# Single changes to a nanobody against a Lysobacter putative thioredoxin

The target is a putative thioredoxin from Lysobacter.

Target sequence: MNDGSHPRFFWQFPMRPIREKGLAEALPDDGRLRILFLWGKDCPNCDIAKGQILLTPERFVWPDVDWMHDNVYEDPGMGTHFGLHGIPAFFVFRGAKKLGRISQWPGTDAFVAAIEKLRAAPAPLDSLQELQG

Starting nanobody, numbered sequentially rather than by an antibody scheme: QVQLVESGGGLVQPGGSLRLSCAASGIIASIKAAGWYRQAPGKQRELVARSFSNGYIEYADSVKGRFTISRDNDKSTVYLQMNSLKPEDTAVYYCNIWPVLRDTGKVKGSWGQGTQVTVSS

All structures and effects on binding here are computed, not measured, and may be mistaken.

1. The first candidate changes Val107 to Asp in the binder's CDR3. In the starting design, which serves as the parent, this valine rests against target Val61, Trp62 and Pro63. The change is predicted to be deleterious. Aspartate only grazes Val61, and a new salt bridge elsewhere, from binder Lys106 to target Glu116, does not rescue the candidate. This stretch of target loop is nonpolar, so it probably offers a carboxylate nothing in return for the water it must shed. Valine stays.

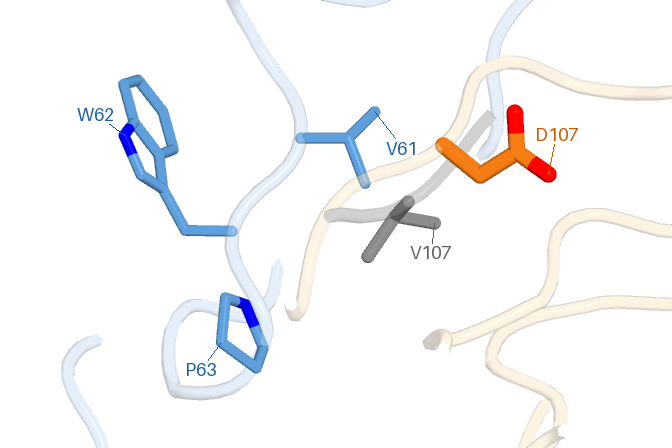
Val107 to Asp, with the old side chain in gray, the new one in orange, and target Val61, Trp62 and Pro63 in blue. Each close-up shows one of several predicted models, with close polar atoms joined by dashes; the text counts only contacts that most of the models share.

2. In CDR2, the binder's Asn54 makes only glancing contact with target Arg16. Changing Asn54 to Met is predicted to be neutral, and the parent is kept. The longer side chain reaches target Pro28, while binder Arg50 loses its hydrogen bond to the backbone of target Phe13. A small nonpolar contact may be worth little when a flexible side chain has to be held still to make it.

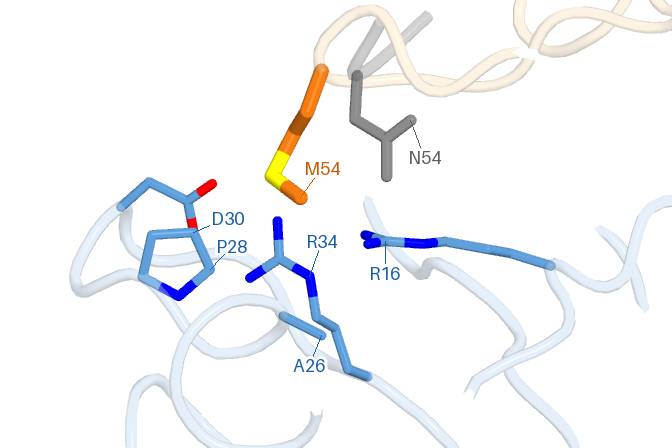
Asn54 to Met, shown with target Arg16, Pro28 and nearby residues.

3. Next comes Tyr56 to Phe, which removes the hydroxyl from a CDR2 ring lying against target Arg16 and Pro17. By the score, the candidate is level with the parent, so tyrosine remains. Phenylalanine lies against the same two residues, which suggests that the ring supplies the useful contact and the hydroxyl adds little.

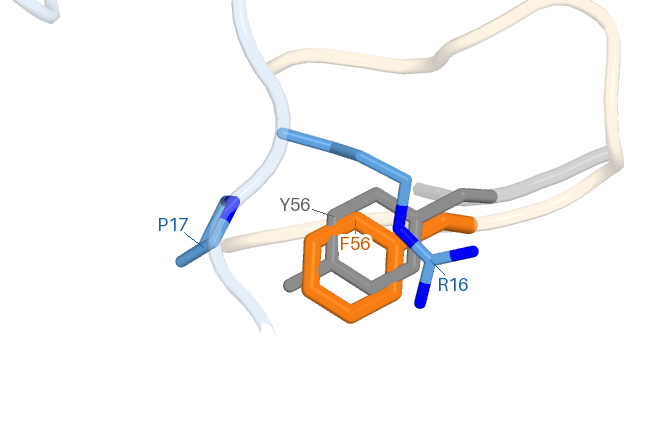
Tyr56 to Phe beside target Arg16 and Pro17.

4. Lys32 to Ala shortens a CDR1 residue that packs against target Val61 and Trp62, hydrogen-bonds to the backbone of Trp62 and Val65, and forms a salt bridge with Asp66. It also sits near a like charge, the target's Arg32. The candidate is far inferior by the score and is dropped. Alanine keeps only a faint contact with Val61, and binder Val107 slips off target Pro63. The lysine's network of interactions evidently outweighs any repulsion from the nearby arginine.

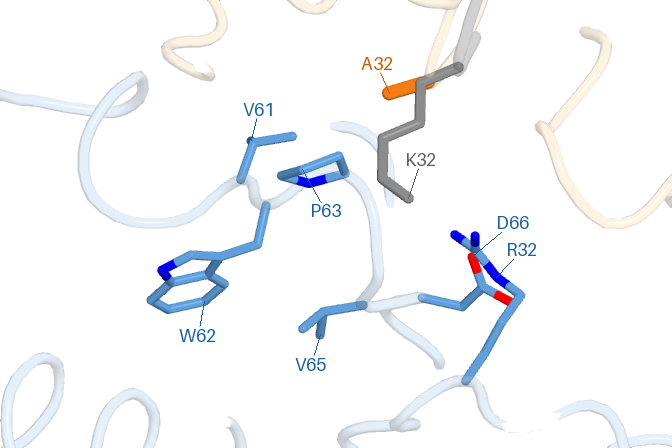
Lys32 to Ala among target Arg32, Val61, Trp62, Val65 and Asp66.

5. Val107 to Trp places a large aromatic side chain where the CDR3 valine meets target Val61, Trp62 and Pro63. This change is predicted to be strongly deleterious, and the parent stands. The candidate cannot be placed reliably on the target, so there are no new contacts to interpret. One plausible reason is that the indole, although hydrophobic, needs more room than this site has.

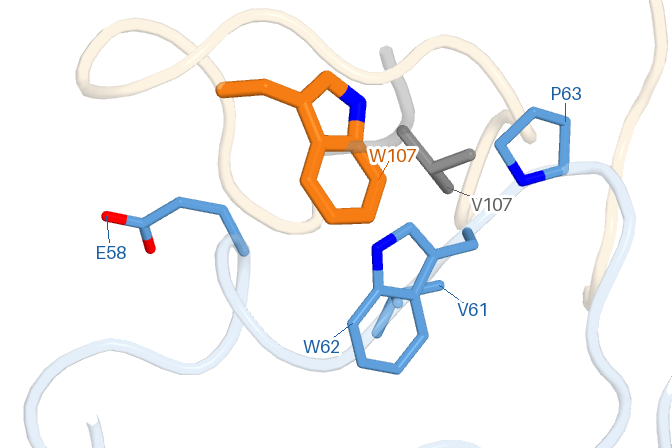
Val107 to Trp, laid onto the parent's pose, with target Glu58, Val61, Trp62 and Pro63.

6. With Tyr56 to Arg, a flexible, positively charged side chain replaces the CDR2 ring that covers target Arg16 and Pro17. The result is far inferior to the parent by the score, and the change is discarded. No trustworthy model of the complex emerges. Chemistry suggests two costs: the flat packing surface is gone, and a positive charge arrives beside the target's own arginine.

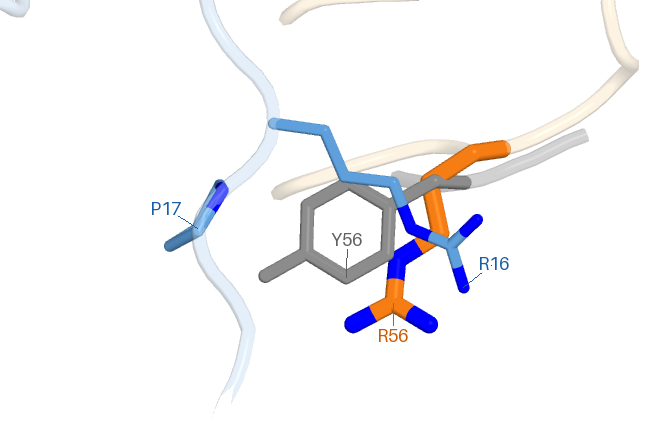
Tyr56 to Arg, with target Arg16 and Pro17.

7. The binder's Arg50, in CDR2, hydrogen-bonds to the backbone of target Phe10 and Phe13. Changing Arg50 to Leu is predicted to be highly deleterious, so arginine is retained. How this candidate would sit on the target is uncertain. Leucine's side chain cannot donate hydrogen bonds, and it would presumably leave the target's backbone carbonyls without a partner.

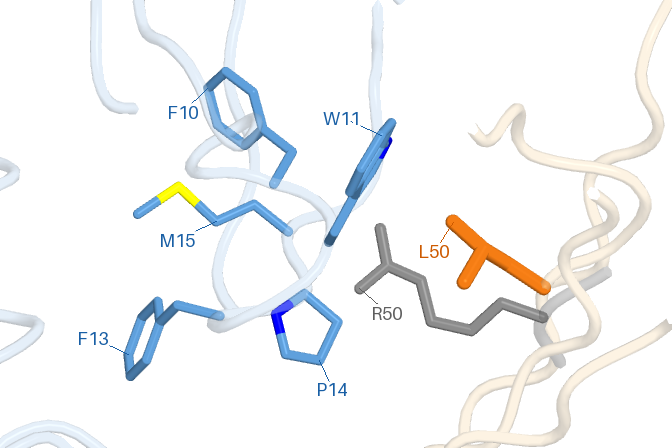
Arg50 to Leu near target Phe10, Trp11, Phe13, Pro14 and Met15.

8. Ala33 to Val adds two methyl groups to a CDR1 residue that just brushes target Pro14. The candidate is superior by the score and becomes the new parent. Valine now packs against the proline ring, probably filling space that alanine leaves open. The gain comes even though binder Arg50 no longer bonds to the backbone of target Phe13 in this model, so that particular bond appears dispensable.

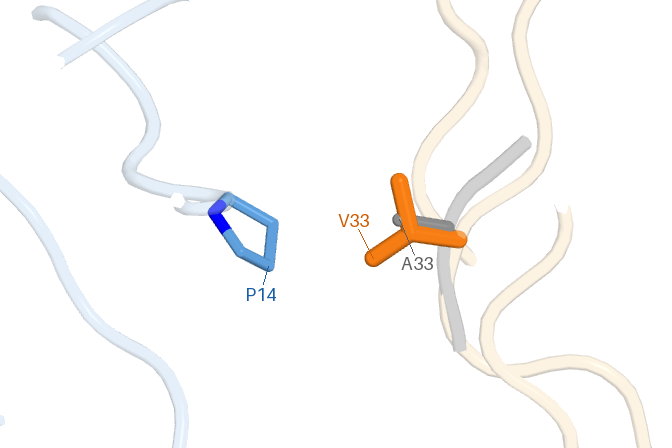
Ala33 to Val next to target Pro14.

9. On the parent that now carries Val33, Arg50 to Phe puts an aromatic ring in place of the CDR2 side chain that bonds to the backbone of target Phe10. A strongly deleterious effect is predicted, and the change is not kept. As with leucine, the binding arrangement is left unresolved. Nonpolar bulk seems to be no substitute for arginine's hydrogen bonding, even beside a target segment rich in aromatic residues.

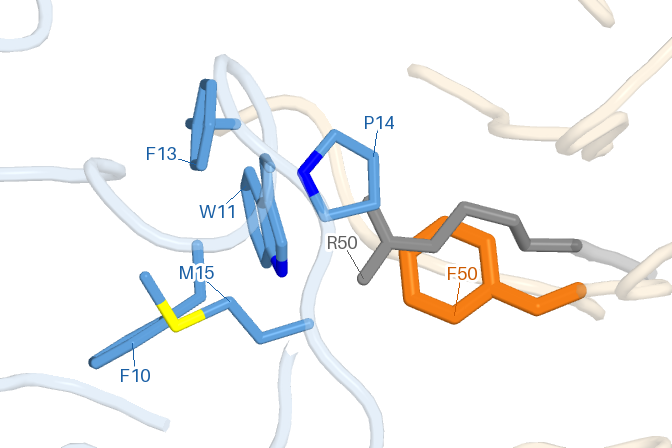
Arg50 to Phe, shown with target Phe10, Trp11, Phe13, Pro14 and Met15.

10. Tyr56 to Arg comes up again, this time in the Val33 parent, where the tyrosine still lies on target Arg16 and Pro17. The candidate is inferior by the score, and tyrosine stays. Here the complex can be modelled: the new arginine packs against Arg16 and forms a salt bridge with target Glu25, but it gives up Pro17 and brings its charge close to that of Arg16. The repulsion and lost packing likely cost more than the salt bridge returns.

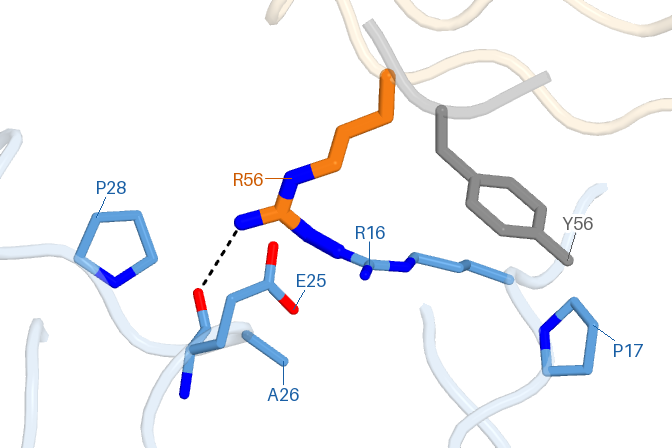
Tyr56 to Arg among target Arg16, Pro17, Glu25, Ala26 and Pro28.

11. Asn54 to Asp gives a negative charge to the CDR2 residue that lightly touches target Arg16, with almost no difference in shape. The change is predicted to be beneficial, and Asp54 joins Val33 in the parent. Aspartate forms a salt bridge with Arg16. Since methionine makes no difference at this position, charge complementarity is the likely source of the gain. That reading also fits the poor showing of arginine at binder position 56, beside the same target residue.

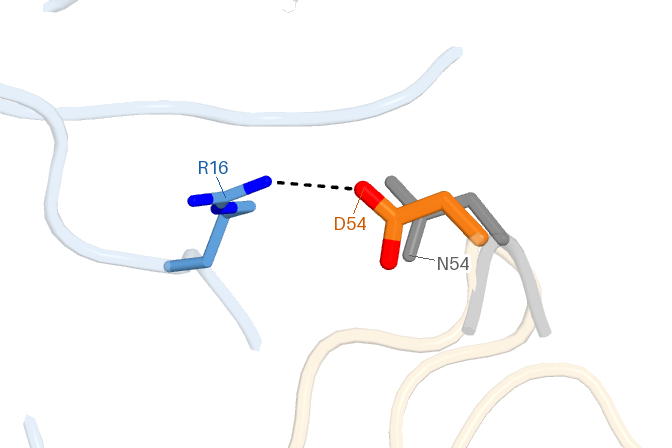
Asn54 to Asp beside target Arg16.

12. In CDR3, Val107 to Tyr sets a phenol ring where valine contacts target Val61, Trp62 and Pro63. By the score this candidate is far inferior, leaving the parent unchanged. Tyrosine holds on to Val61 alone. Contacts shift elsewhere too: binder Phe52 trades target Pro14 for Pro17, and binder Arg50 loses a backbone hydrogen bond that it makes to target Trp11 in this parent. An oversized side chain may be nudging the whole binder out of position, in keeping with the tryptophan result.

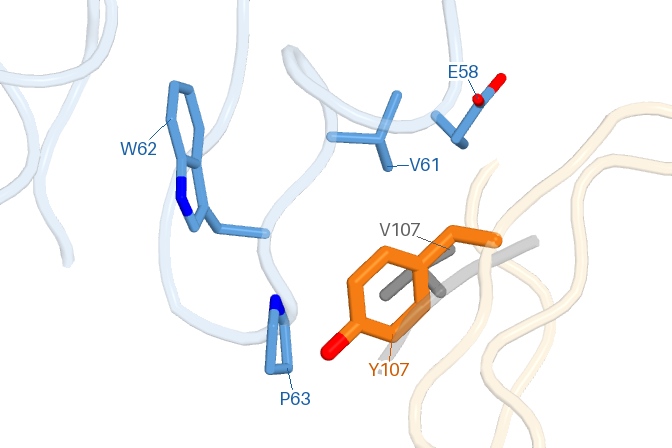
Val107 to Tyr, with target Glu58, Val61, Trp62 and Pro63.

13. Arg50 to Val brings a short, branched side chain to the CDR2 position that, in the current parent, hydrogen-bonds to the backbone of target Phe10, Trp11 and Phe13. It is predicted to be deleterious and is set aside. Valine makes none of those bonds and scarcely reaches target Pro14. Binder Phe52 and Trp98 pick up contacts with target Pro17 and Phe13, respectively, without making up the loss. Three nonpolar replacements of different shapes now point to arginine's long reach and hydrogen-bond donors as the features that matter.

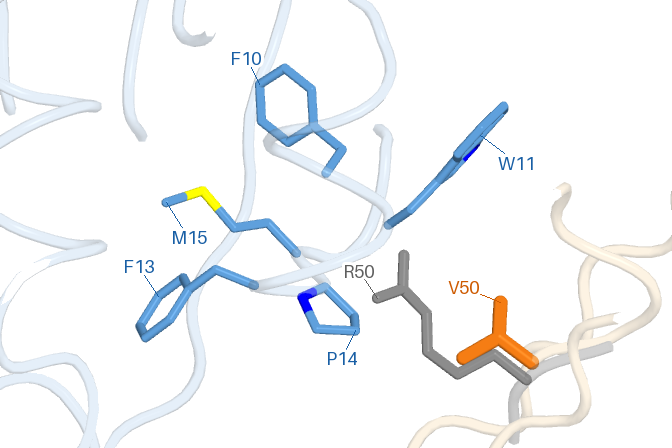
Arg50 to Val near target Phe10, Trp11, Phe13, Pro14 and Met15.

14. Gly109 to Asn adds a side chain at a CDR3 position that has no stable contact with the target. This candidate is superior by the score, so Asn109 is carried forward with Val33 and Asp54. The asparagine packs against the target's Glu58, in a helix, and hydrogen-bonds to it through its own backbone. Binder Trp98 also gains contact with that glutamate. These contacts may help, but a backbone bond does not require asparagine, and simply replacing a flexible glycine may steady the loop.

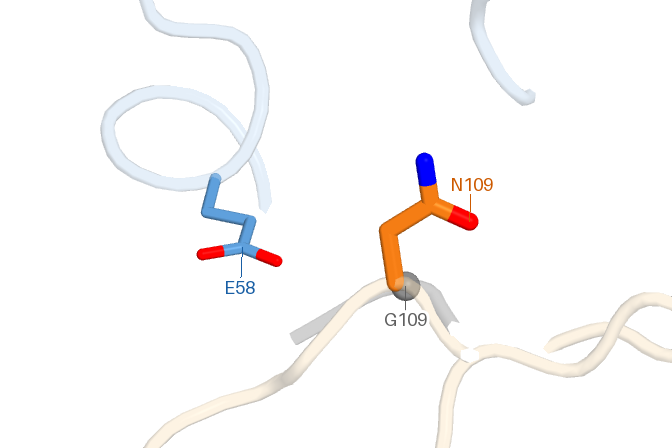
Gly109 to Asn next to target Glu58.

15. Val107 to Thr swaps one methyl group for a hydroxyl in the CDR3 side chain that sits on target Val61, Trp62 and Pro63. The swap is predicted to be deleterious, and valine is kept. Threonine contacts only Val61, and binder Asn109 stops packing against target Glu58, although binder Trp98 gains target Pro57. Because threonine and valine are nearly the same shape, the comparison suggests that this site needs nonpolar character as well as a suitable size.

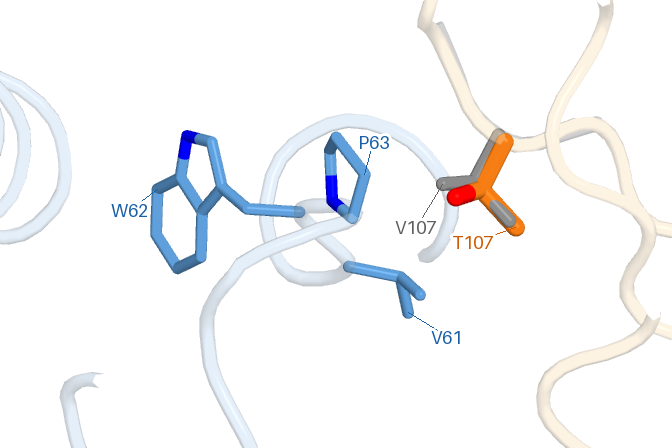
Val107 to Thr beside target Val61, Trp62 and Pro63.

16. Val107 to Gly removes the same side chain from target Val61, Trp62 and Pro63 altogether. The score places the candidate as inferior, and the parent carries on. Glycine merely skims target Glu58. Among several rearrangements elsewhere, the binder's framework residues Tyr37 and Glu46 lose a hydrogen bond and a packing contact, respectively, with target Trp11. Leaving the nonpolar patch uncovered is the probable cost, perhaps compounded by a looser CDR3.

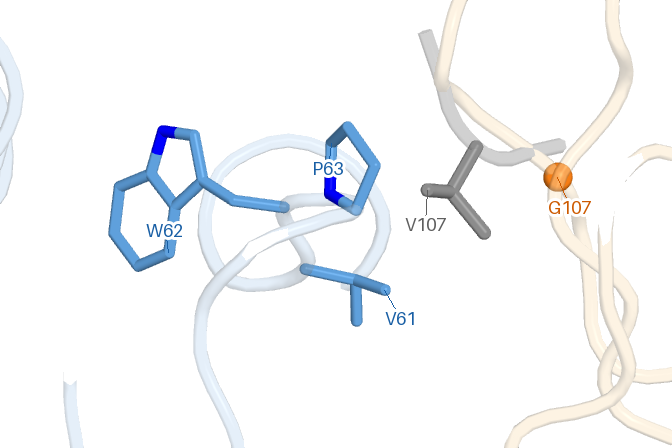
Val107 to Gly, shown with target Val61, Trp62 and Pro63.

17. The binder has its own Glu58, in CDR2, which makes marginal contact with target Pro17. Changing this Glu58 to Asp is predicted to be neutral, so the parent keeps glutamate. The shorter side chain retains the charge and has no consistent contact with the target. The position seems to lie at the rim of the interface, where there is little to lose by shortening it.

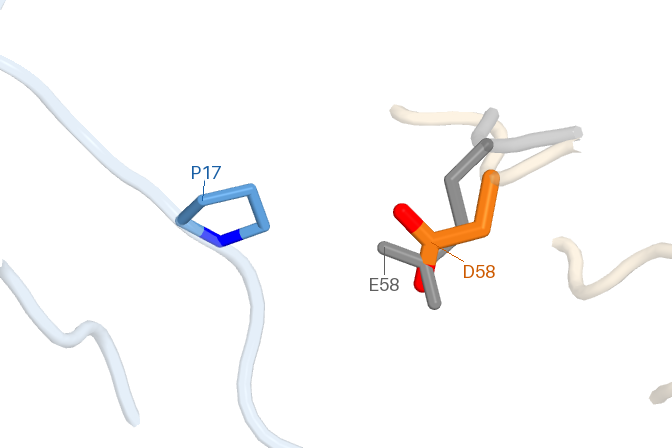
Binder Glu58 to Asp near target Pro17.

18. Asn109 to Ser trims the CDR3 residue that packs against target Glu58 and bonds to it through the backbone. Candidate and parent are about equal by the score, and asparagine is retained. Serine hardly touches the glutamate, so the contacts do not explain why it does as well. The earlier gain at this position may owe more to replacing glycine than to any particular interaction made by asparagine.

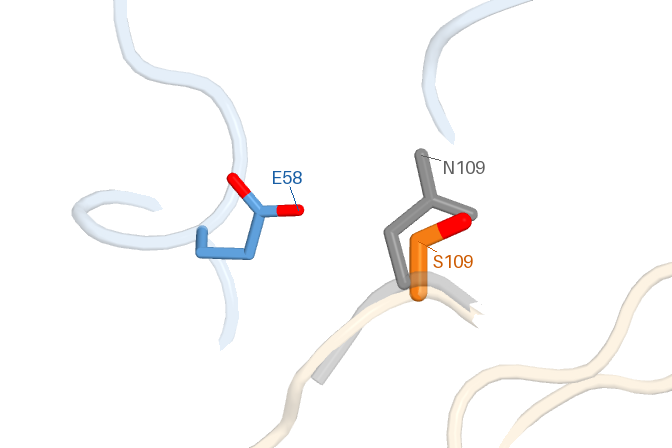
Asn109 to Ser beside target Glu58.

The best design overall carries Ala33 to Val, Asn54 to Asp and Gly109 to Asn. It is far superior to the starting nanobody by the score, and its interface is predicted with confidence.

Final sequence: QVQLVESGGGLVQPGGSLRLSCAASGIIASIKVAGWYRQAPGKQRELVARSFSDGYIEYADSVKGRFTISRDNDKSTVYLQMNSLKPEDTAVYYCNIWPVLRDTGKVKNSWGQGTQVTVSS

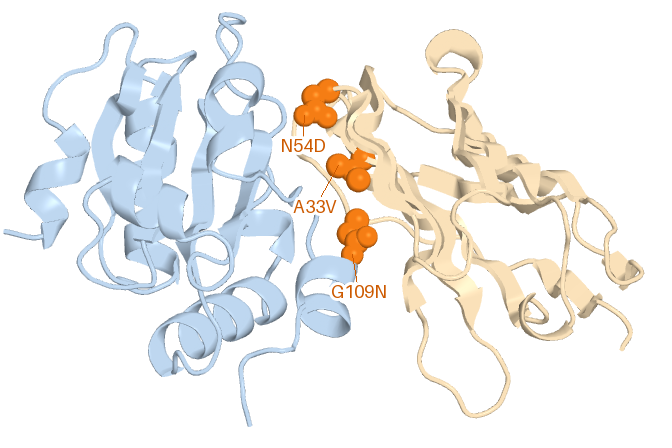
The final complex, with the target in pale blue, the binder in pale orange and the side chains that differ from the start as orange spheres.

The predictions favor a binder that holds two stretches of this target. Along target Phe10 to Pro17, they favor arginine at binder position 50 to hydrogen-bond to the backbone, most consistently at Phe10. They also favor a small branched hydrophobe at 33 against target Pro14, a negative charge at 54 to pair with target Arg16, and an aromatic ring at 56, either tyrosine or phenylalanine, over Arg16 and Pro17. Binder Phe52 packs along this stretch as well, and framework Tyr37, Glu46 and Leu47 gather around target Trp11, though no candidate tests these four.

Along target Glu58 to Asp66, the predictions favor lysine at binder position 32, with its backbone hydrogen bonds and salt bridge, and a compact nonpolar side chain at 107, where valine outperforms every replacement tried. At 109, asparagine is preferred to glycine, and serine does about as well. Binder Trp98 and Val100 add packing here and are also untested.

The changes to avoid, by these predictions, are a nonpolar residue at binder position 50, a positive charge at 56, truncation of Lys32, and a polar residue, glycine or especially a large aromatic ring at 107. The predicted gains come from modest changes at positions that start with little or no target contact, while the established anchors stay in place.